User: A tryptophan sits on a strand of my target, a DUF4262 domain-containing protein from Streptomyces. How does my 94-residue minibinder meet it?

Target: MNSSDSAIQLKIGRDVESVGWSWIWVFDPGEPAVPSFAYTIGLVRTFSHPEVVVVGLPESTSHAVLEAVFDSVESGARYASGSVSDEIINGFSVRFEDVSSALAEENLVQAFVFNYGEVDVLQMVWPEKSGKFPGDDGAPSWLEERQKLHS

Starting binder: EESDDISDFLDQADNLRRYRRFLSDFDEEALRRRRAERGERRRFYFRFDRWEFEEELERFREFRERSGRFRRVRFIGIGGGTWYLVFQERRRRR

Predicted structure:
């Protein structure tokens, strides 16, 4: 265990104990084309709910989205792969999809450490302005590429 | 207050020296050998104010071009407050 992991985990632990969750913003400083992402830590411990990752949104938007997810789960919402919600982003539906264990381990590093090596993760997938999701007929290819977690 | 400001400055200067030493002293073969012997994937963390890293960006890019060992190098922000540059070794081996 790296000493910096311990300091980071203490800070995360304080957030989770005091307000029920924490969150991590992640970007690649050397590859601007690689999408940034954000994820929760503490939904598993606090609510027995998968952690949630959102990919390809600006930092402040990502924070607001994850806070809305936290608020909805705190109020009793429970999401699973295939879930759709219109409560997270005003005017839009979002869809939740499972993230493979391998992809989650490579990307949500601090969530894995916090949860002792195993954690269920959902990706919140957002649509383009007409409401189409990645993979829908007529959806632009950039929508899928912008929301891809990389291995 | 004044001593807190000086202490923070000295802590960051030390962190920056440690980071630059890590970049300059990096030996991919030695790291590979230690991983093979210990069986663990190493992570290395360096605390940065997100704006401070702009001054280090060229040095980082030069390092990244010569290093194939780290699958991903990421900036992470914990709870919107504390920031780290994280070097994570590749999971898979030959």
């Amino acid at each position: 265990m790296n000493s910096s992991d311990s300091a980071i985990q203490l800070k995360i632990g304080r957030d989770v104990e005091s307000v029920g969750w924490s969150w991590i913003w992640v970007f690649d400083p050397g590859e601007p084309a690689v999408p940034s992402f954000a994820y929760t830590i503490g939904l598993v411990r606090t609510f027995s709910h998968p952690e949630v990752v959102v990919v390809g949104l600006p930092e402040s938007t990502s924070h607001a989205v994850l806070e809305a997810v936290f608020d909805s789960v705190e109020s009793g919402a429970r999401y699973a792969s295939g879930s759709v919600s219109d409560e997270i982003i005003n005017g839009f539906s979002v869809r939740f999809e499972d993230v493979s264990s391998a992809l989650a381990e490579e990307n949500l590093v601090q969530a894995f450490v916090f949860n002792y090596g195993e954690v269920d993760v959902l990706q919140m997938v957002w649509p383009e302005k007409s409401g189409k999701f990645p993979g829908d007929d007529g959806a632009p290819s950039w929508l899928e590429e912008r929301q891809k977690l990389h291995s | 207050e004044e001593s807190d400001d000086i202490s923070d400055f000295l802590d960051q200067a030390d962190n920056l020296r440690r980071y630059r030493r890590f970049l300059s002293d990096f030996d991919e073969e030695a790291l590979r050998r230690r991983r093979a012997e210990r069986g663990e994937r190493r992570r290395f963390y360096f605390r940065f104010d997100r704006w401070e890293f702009e001054e280090e960006l060229e040095r980082f890019r030069e390092f990244r071009e010569r290093s194939g060992r780290f699958r991903r190098v990421r900036f992470i922000g914990i709870g919107g407050g504390t920031w780290y540059l994280v070097f994570q070794e590749r999971r898979r081996r030959r």

Reply: The binder's second strand pairs with that strand, Gly77 against the target's Trp25. Every structure and binding effect here, however plausible, is computed rather than measured.

User: What about changing the binder's leucine 57 to phenylalanine, arginine 74 to lysine, glutamine 88 to arginine and arginine 91 to glycine?

Reply: Predicted affinity falls sharply, and no reliable complex emerges. Arg74, Gln88 and Arg91 all engage the target's Glu106 in the starting design, so disturbing that cluster may be responsible.

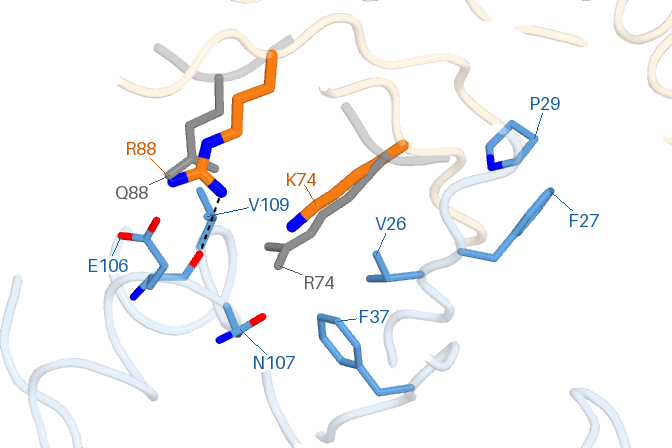
Arginine 74 to lysine and glutamine 88 to arginine near the target's Glu106 and Asn107, with old side chains gray, new ones orange and target residues blue. The close-ups each come from a single predicted structure, whose polar contacts are dashed; some don't hold up in repeat predictions, and the text doesn't count them.

User: Tyrosine 45 to arginine, phenylalanine 60 to leucine, glycine 77 to tryptophan and threonine 82 to aspartate?

Reply: Predicted affinity falls steeply, leaving the placement uncertain. The variant replaces rings that rest on the target's Ile8 and Pro29 and alters the paired strand, so blame cannot be assigned.

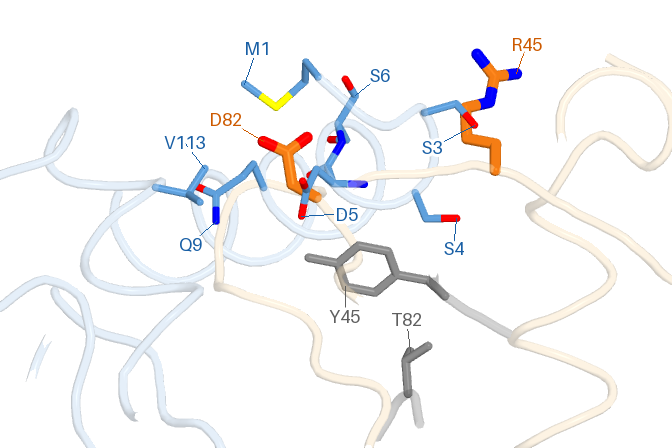
Tyrosine 45 to arginine and threonine 82 to aspartate, overlaid on the earlier pose near the target's Ser4 and Asp5.

User: Arginine 74 to histidine and isoleucine 78 to valine?

Reply: Predicted affinity falls. Val78 keeps isoleucine's contacts, but the shorter His74 loses the hydrogen bonds to the target's Glu106 and Asn107, making it the likelier cause.

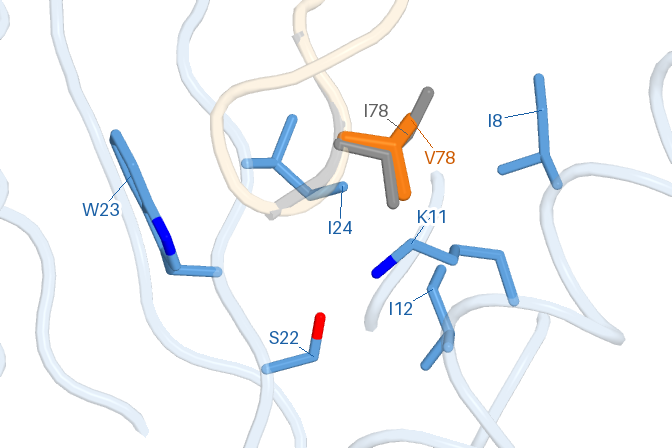
Isoleucine 78 to valine beside the target's Ile8, Lys11 and Ile24.

User: Arginine 50 to glutamate, arginine 72 to aspartate, glycine 79 to alanine and glutamine 88 to glycine?

Reply: There is a large fall in predicted affinity, with no dependable pose. Arg50 normally forms a salt bridge with the target's Glu59, which glutamate would probably repel.

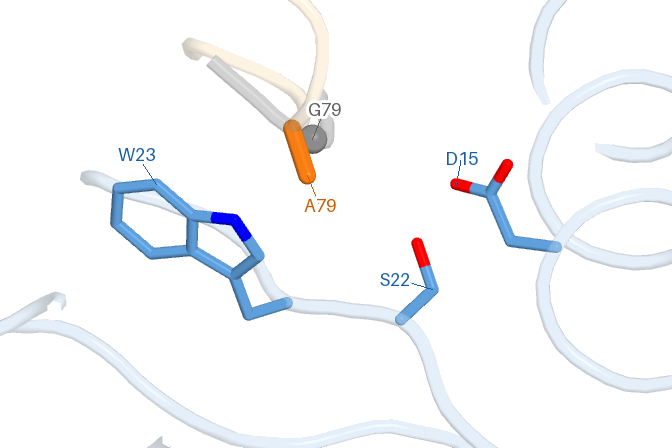
Glycine 79 to alanine near the target's Ser22 and Trp23.

User: Phenylalanine 60 to alanine and arginine 72 to isoleucine?

Reply: Predicted affinity falls far, and the docking is again unreliable. The changes remove a ring lying against the target's Pro29 and Gly30 and a hydrogen bond donor to its Ser151 backbone. Either could matter.

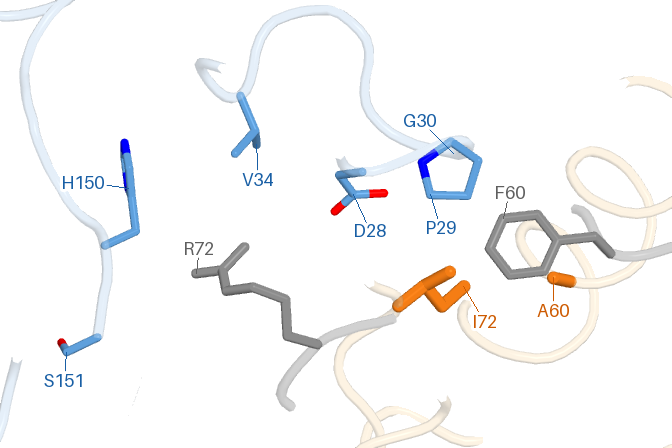
Phenylalanine 60 to alanine and arginine 72 to isoleucine, overlaid on the earlier pose near the target's Pro29 and Ser151.

User: Arginine 43 to tyrosine, leucine 57 to alanine, isoleucine 78 to valine and valine 86 to glutamate?

Reply: Predicted affinity rises, making this variant the running best. The binder shifts: Tyr43 gives up arginine's salt bridge to the target's Asp5 but stays on its Val109, joined by Glu86. Ala57 reaches the target's Pro29, Val78 adds its Ile12, and Arg61 pairs with its Glu31. Better nonpolar packing may explain the gain, though no change is isolated.

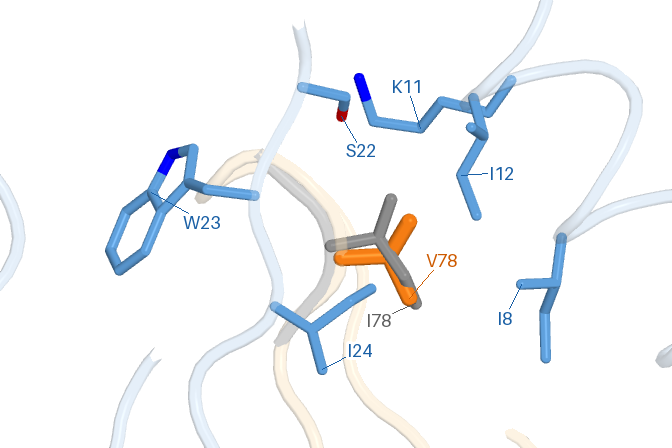
Isoleucine 78 to valine among the target's Ile8, Lys11, Ile12 and Ile24.

User: On that design, glutamate 1 to methionine and asparagine 15 to glutamate?

Reply: Predicted affinity holds about level. Neither position makes steady target contact, before or after, and the running best stays.

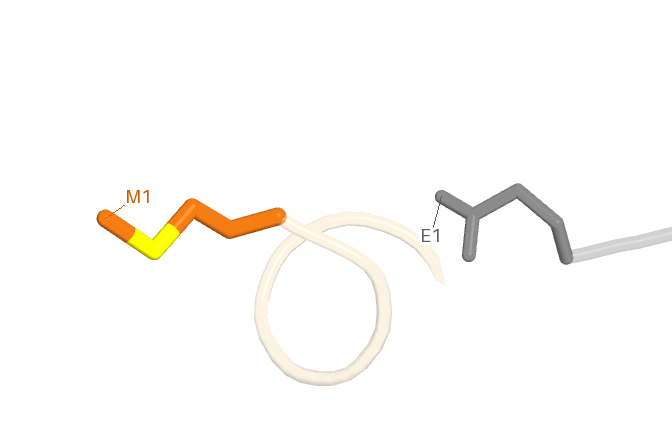
Glutamate 1 to methionine, with the old binder overlaid on the new pose and no target residue nearby.

User: Glutamate 37 to alanine, tyrosine 43 to valine, tyrosine 45 to serine and arginine 61 to lysine?

Reply: Predicted affinity falls. In a shifted pose, Ser45 hydrogen-bonds to the target's Asp5 but loses tyrosine's hold on its Ile8 and Gln110, while Lys61 loses contact altogether. The new polar bonds apparently cannot compensate.

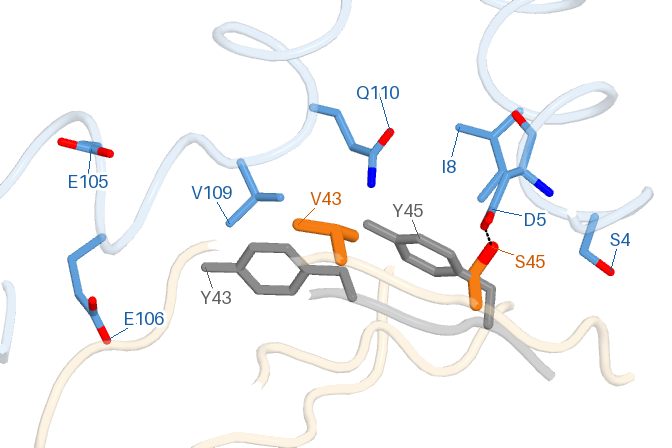
Tyrosine 45 to serine and tyrosine 43 to valine near the target's Asp5, Ile8 and Val109.

User: Arginine 38 to methionine, arginine 41 to tyrosine, tyrosine 84 to glutamine and glutamate 86 to isoleucine?

Reply: Predicted affinity falls heavily, and no convincing arrangement appears. Tyr84, on the binder's third strand, covers the target's Ser4 and Ile8, so losing its ring is one possible cause.

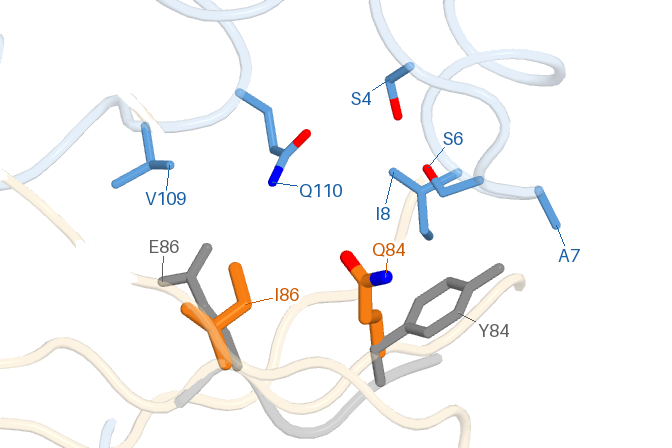
Tyrosine 84 to glutamine and glutamate 86 to isoleucine near the target's Ile8 and Val109.

User: Serine 7 to threonine and glycine 77 to arginine?

Reply: Predicted affinity barely moves, so neither change is kept. Thr7 is off the interface. Arg77 preserves the strand pairing, lies on the target's Trp25 and bridges to its Glu59, but Arg61 loses its bridge to the target's Glu31, perhaps offsetting that.

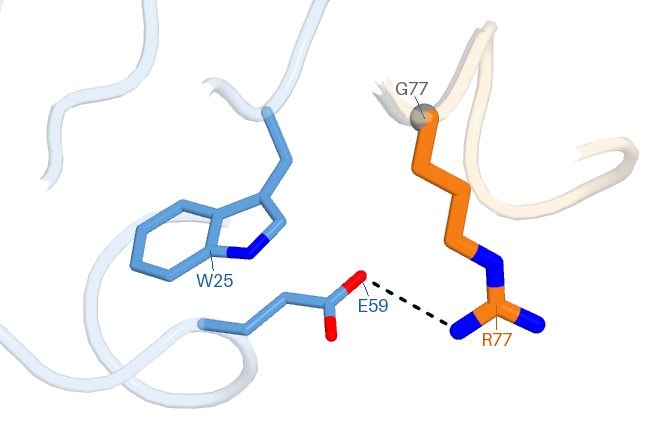
Glycine 77 to arginine beside the target's Trp25 and Glu59.

User: Arginine 71 to lysine and tyrosine 84 to histidine?

Reply: Predicted affinity is essentially unchanged, as is the running best. Lys71 retains the salt bridge to the target's Glu106, and His84 still covers its Ile8 while hydrogen-bonding to its Ser4. Preserving the charge and a ring seems sufficient.

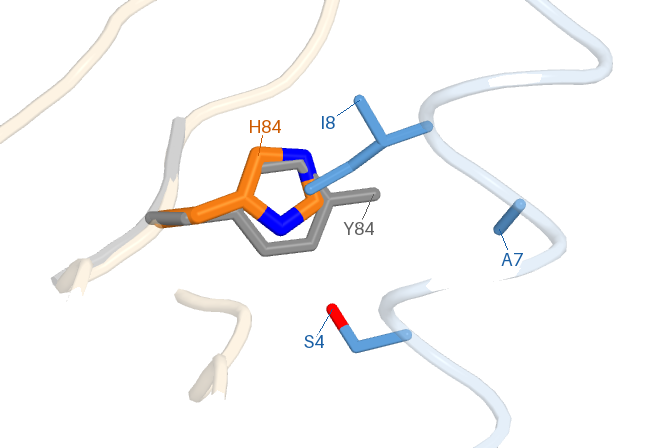
Tyrosine 84 to histidine beside the target's Ser4 and Ile8.

User: Arginine 50 to asparagine, phenylalanine 53 to methionine, glycine 77 to alanine and glutamate 86 to valine?

Reply: Predicted affinity falls a long way. Ala77 keeps the strand pairing and Met53 still touches the target's Phe27, but Asn50 loses the bridge to its Glu59 and Val86 leaves its Val109. Those losses plausibly contribute.

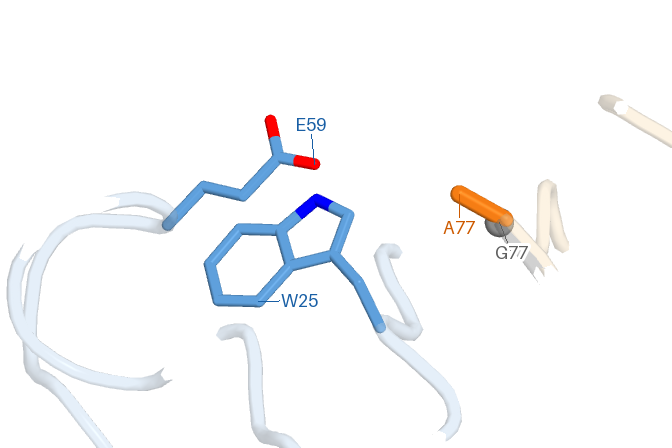
Glycine 77 to alanine near the target's Trp25 and Glu59.

User: Arginine 64 to tyrosine and phenylalanine 75 to tyrosine?

Reply: Predicted affinity rises, and this becomes the running best. Tyr75 keeps phenylalanine's backbone pairing with the target's Phe27 and its packing there and on Pro29. Tyr64 makes no steady contact, and the bridges to the target's Glu31 disappear, so the contacts do not explain the gain.

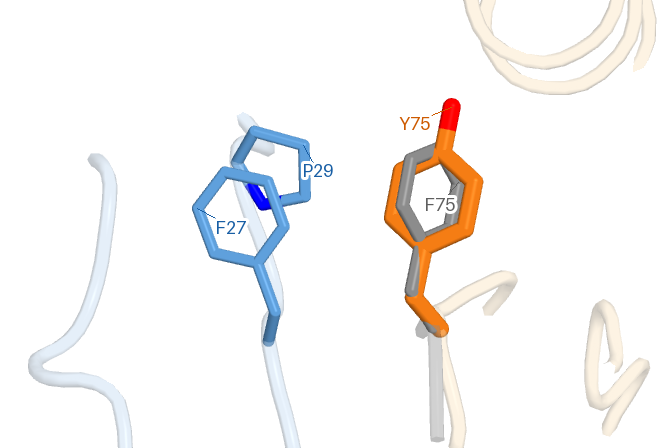
Phenylalanine 75 to tyrosine against the target's Phe27 and Pro29.

User: From there, glutamate 1 to methionine and phenylalanine 53 to valine?

Reply: Predicted affinity falls sharply, although Val53 gains a contact with the target's Phe27. Met1 appeared harmless earlier, so suspicion rests on position 53. Valine suits a helix poorly and may weaken the binder's own packing.

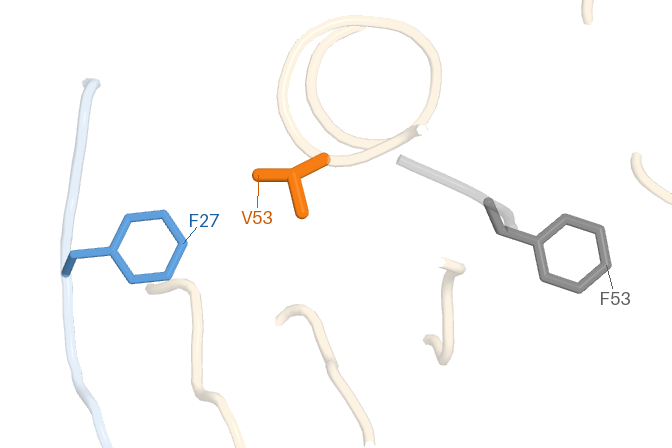
Phenylalanine 53 to valine near the target's Phe27, with the old binder overlaid on the new pose.

User: Arginine 41 to tyrosine and glycine 77 to tryptophan?

Reply: The fall in predicted affinity is large. Tyr41 only grazes the target's Glu106, where arginine bridges to both it and Glu105. Trp77 lies against the target's Trp25 and Glu59, and Arg50 loses its bridge to the latter. Since Arg77 is tolerated, lost charge pairing seems a likelier explanation than size alone.

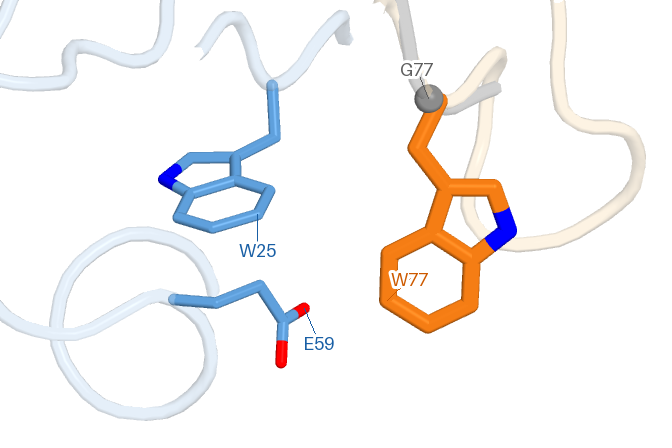
Glycine 77 to tryptophan beside the target's Trp25 and Glu59.

User: Isoleucine 6 to asparagine and tyrosine 75 to phenylalanine?

Reply: Predicted affinity falls steeply. Phe75 keeps tyrosine's contacts and Asn6 makes none, though Trp83 slips off the target's Trp25. The missing hydroxyl or a destabilized first helix could be responsible, and the contacts cannot decide.

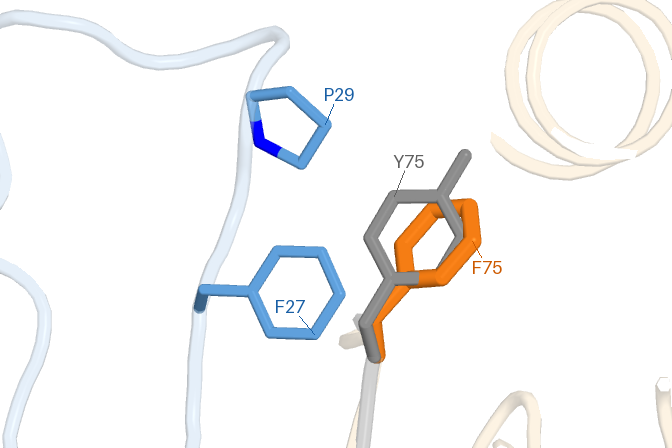
Tyrosine 75 to phenylalanine against the target's Phe27 and Pro29.

User: Which design is best overall, and what does this target want?

Reply: The best carries Tyr43, Ala57, Tyr64, Tyr75, Val78 and Glu86, with a confidently modelled interface and predicted affinity far above the start.

Final binder: EESDDISDFLDQADNLRRYRRFLSDFDEEALRRRRAERGERRYFYFRFDRWEFEEEAERFREFYERSGRFRRVRYIGVGGGTWYLEFQERRRRR

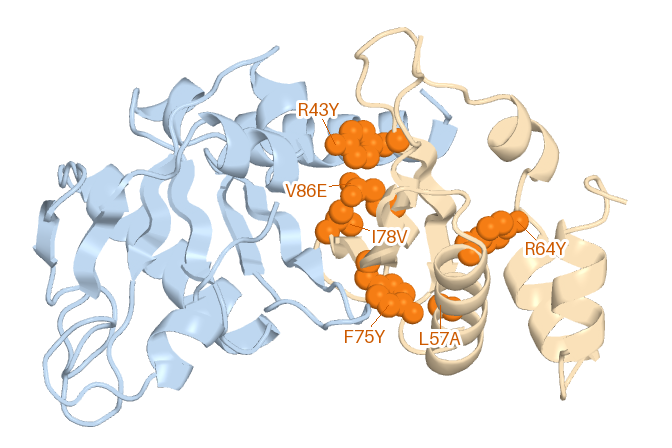
The final complex, with the target pale blue, the binder pale orange and side chains that differ from the start as orange spheres.

The predictions favor a strand paired with the target's Trp25 and Phe27 through binder positions 77 and 75, with glycine or arginine at 77 and tyrosine at 75. They favor rings around it: Trp83 on the target's Trp25, Tyr43 on its Val109, and Tyr45 and tyrosine or histidine at 84 on its Ile8. Positive side chains suit the acidic edges, with Arg50 facing the target's Glu59 and Arg41, Arg72 and arginine or lysine at 71 facing its Glu106. Arg74 reaches the target's Asn107.

Most evidence comes from combined changes, but the predictions argue against removing those charges, shortening Arg74, replacing Tyr45 or Phe53, or putting tryptophan at 77.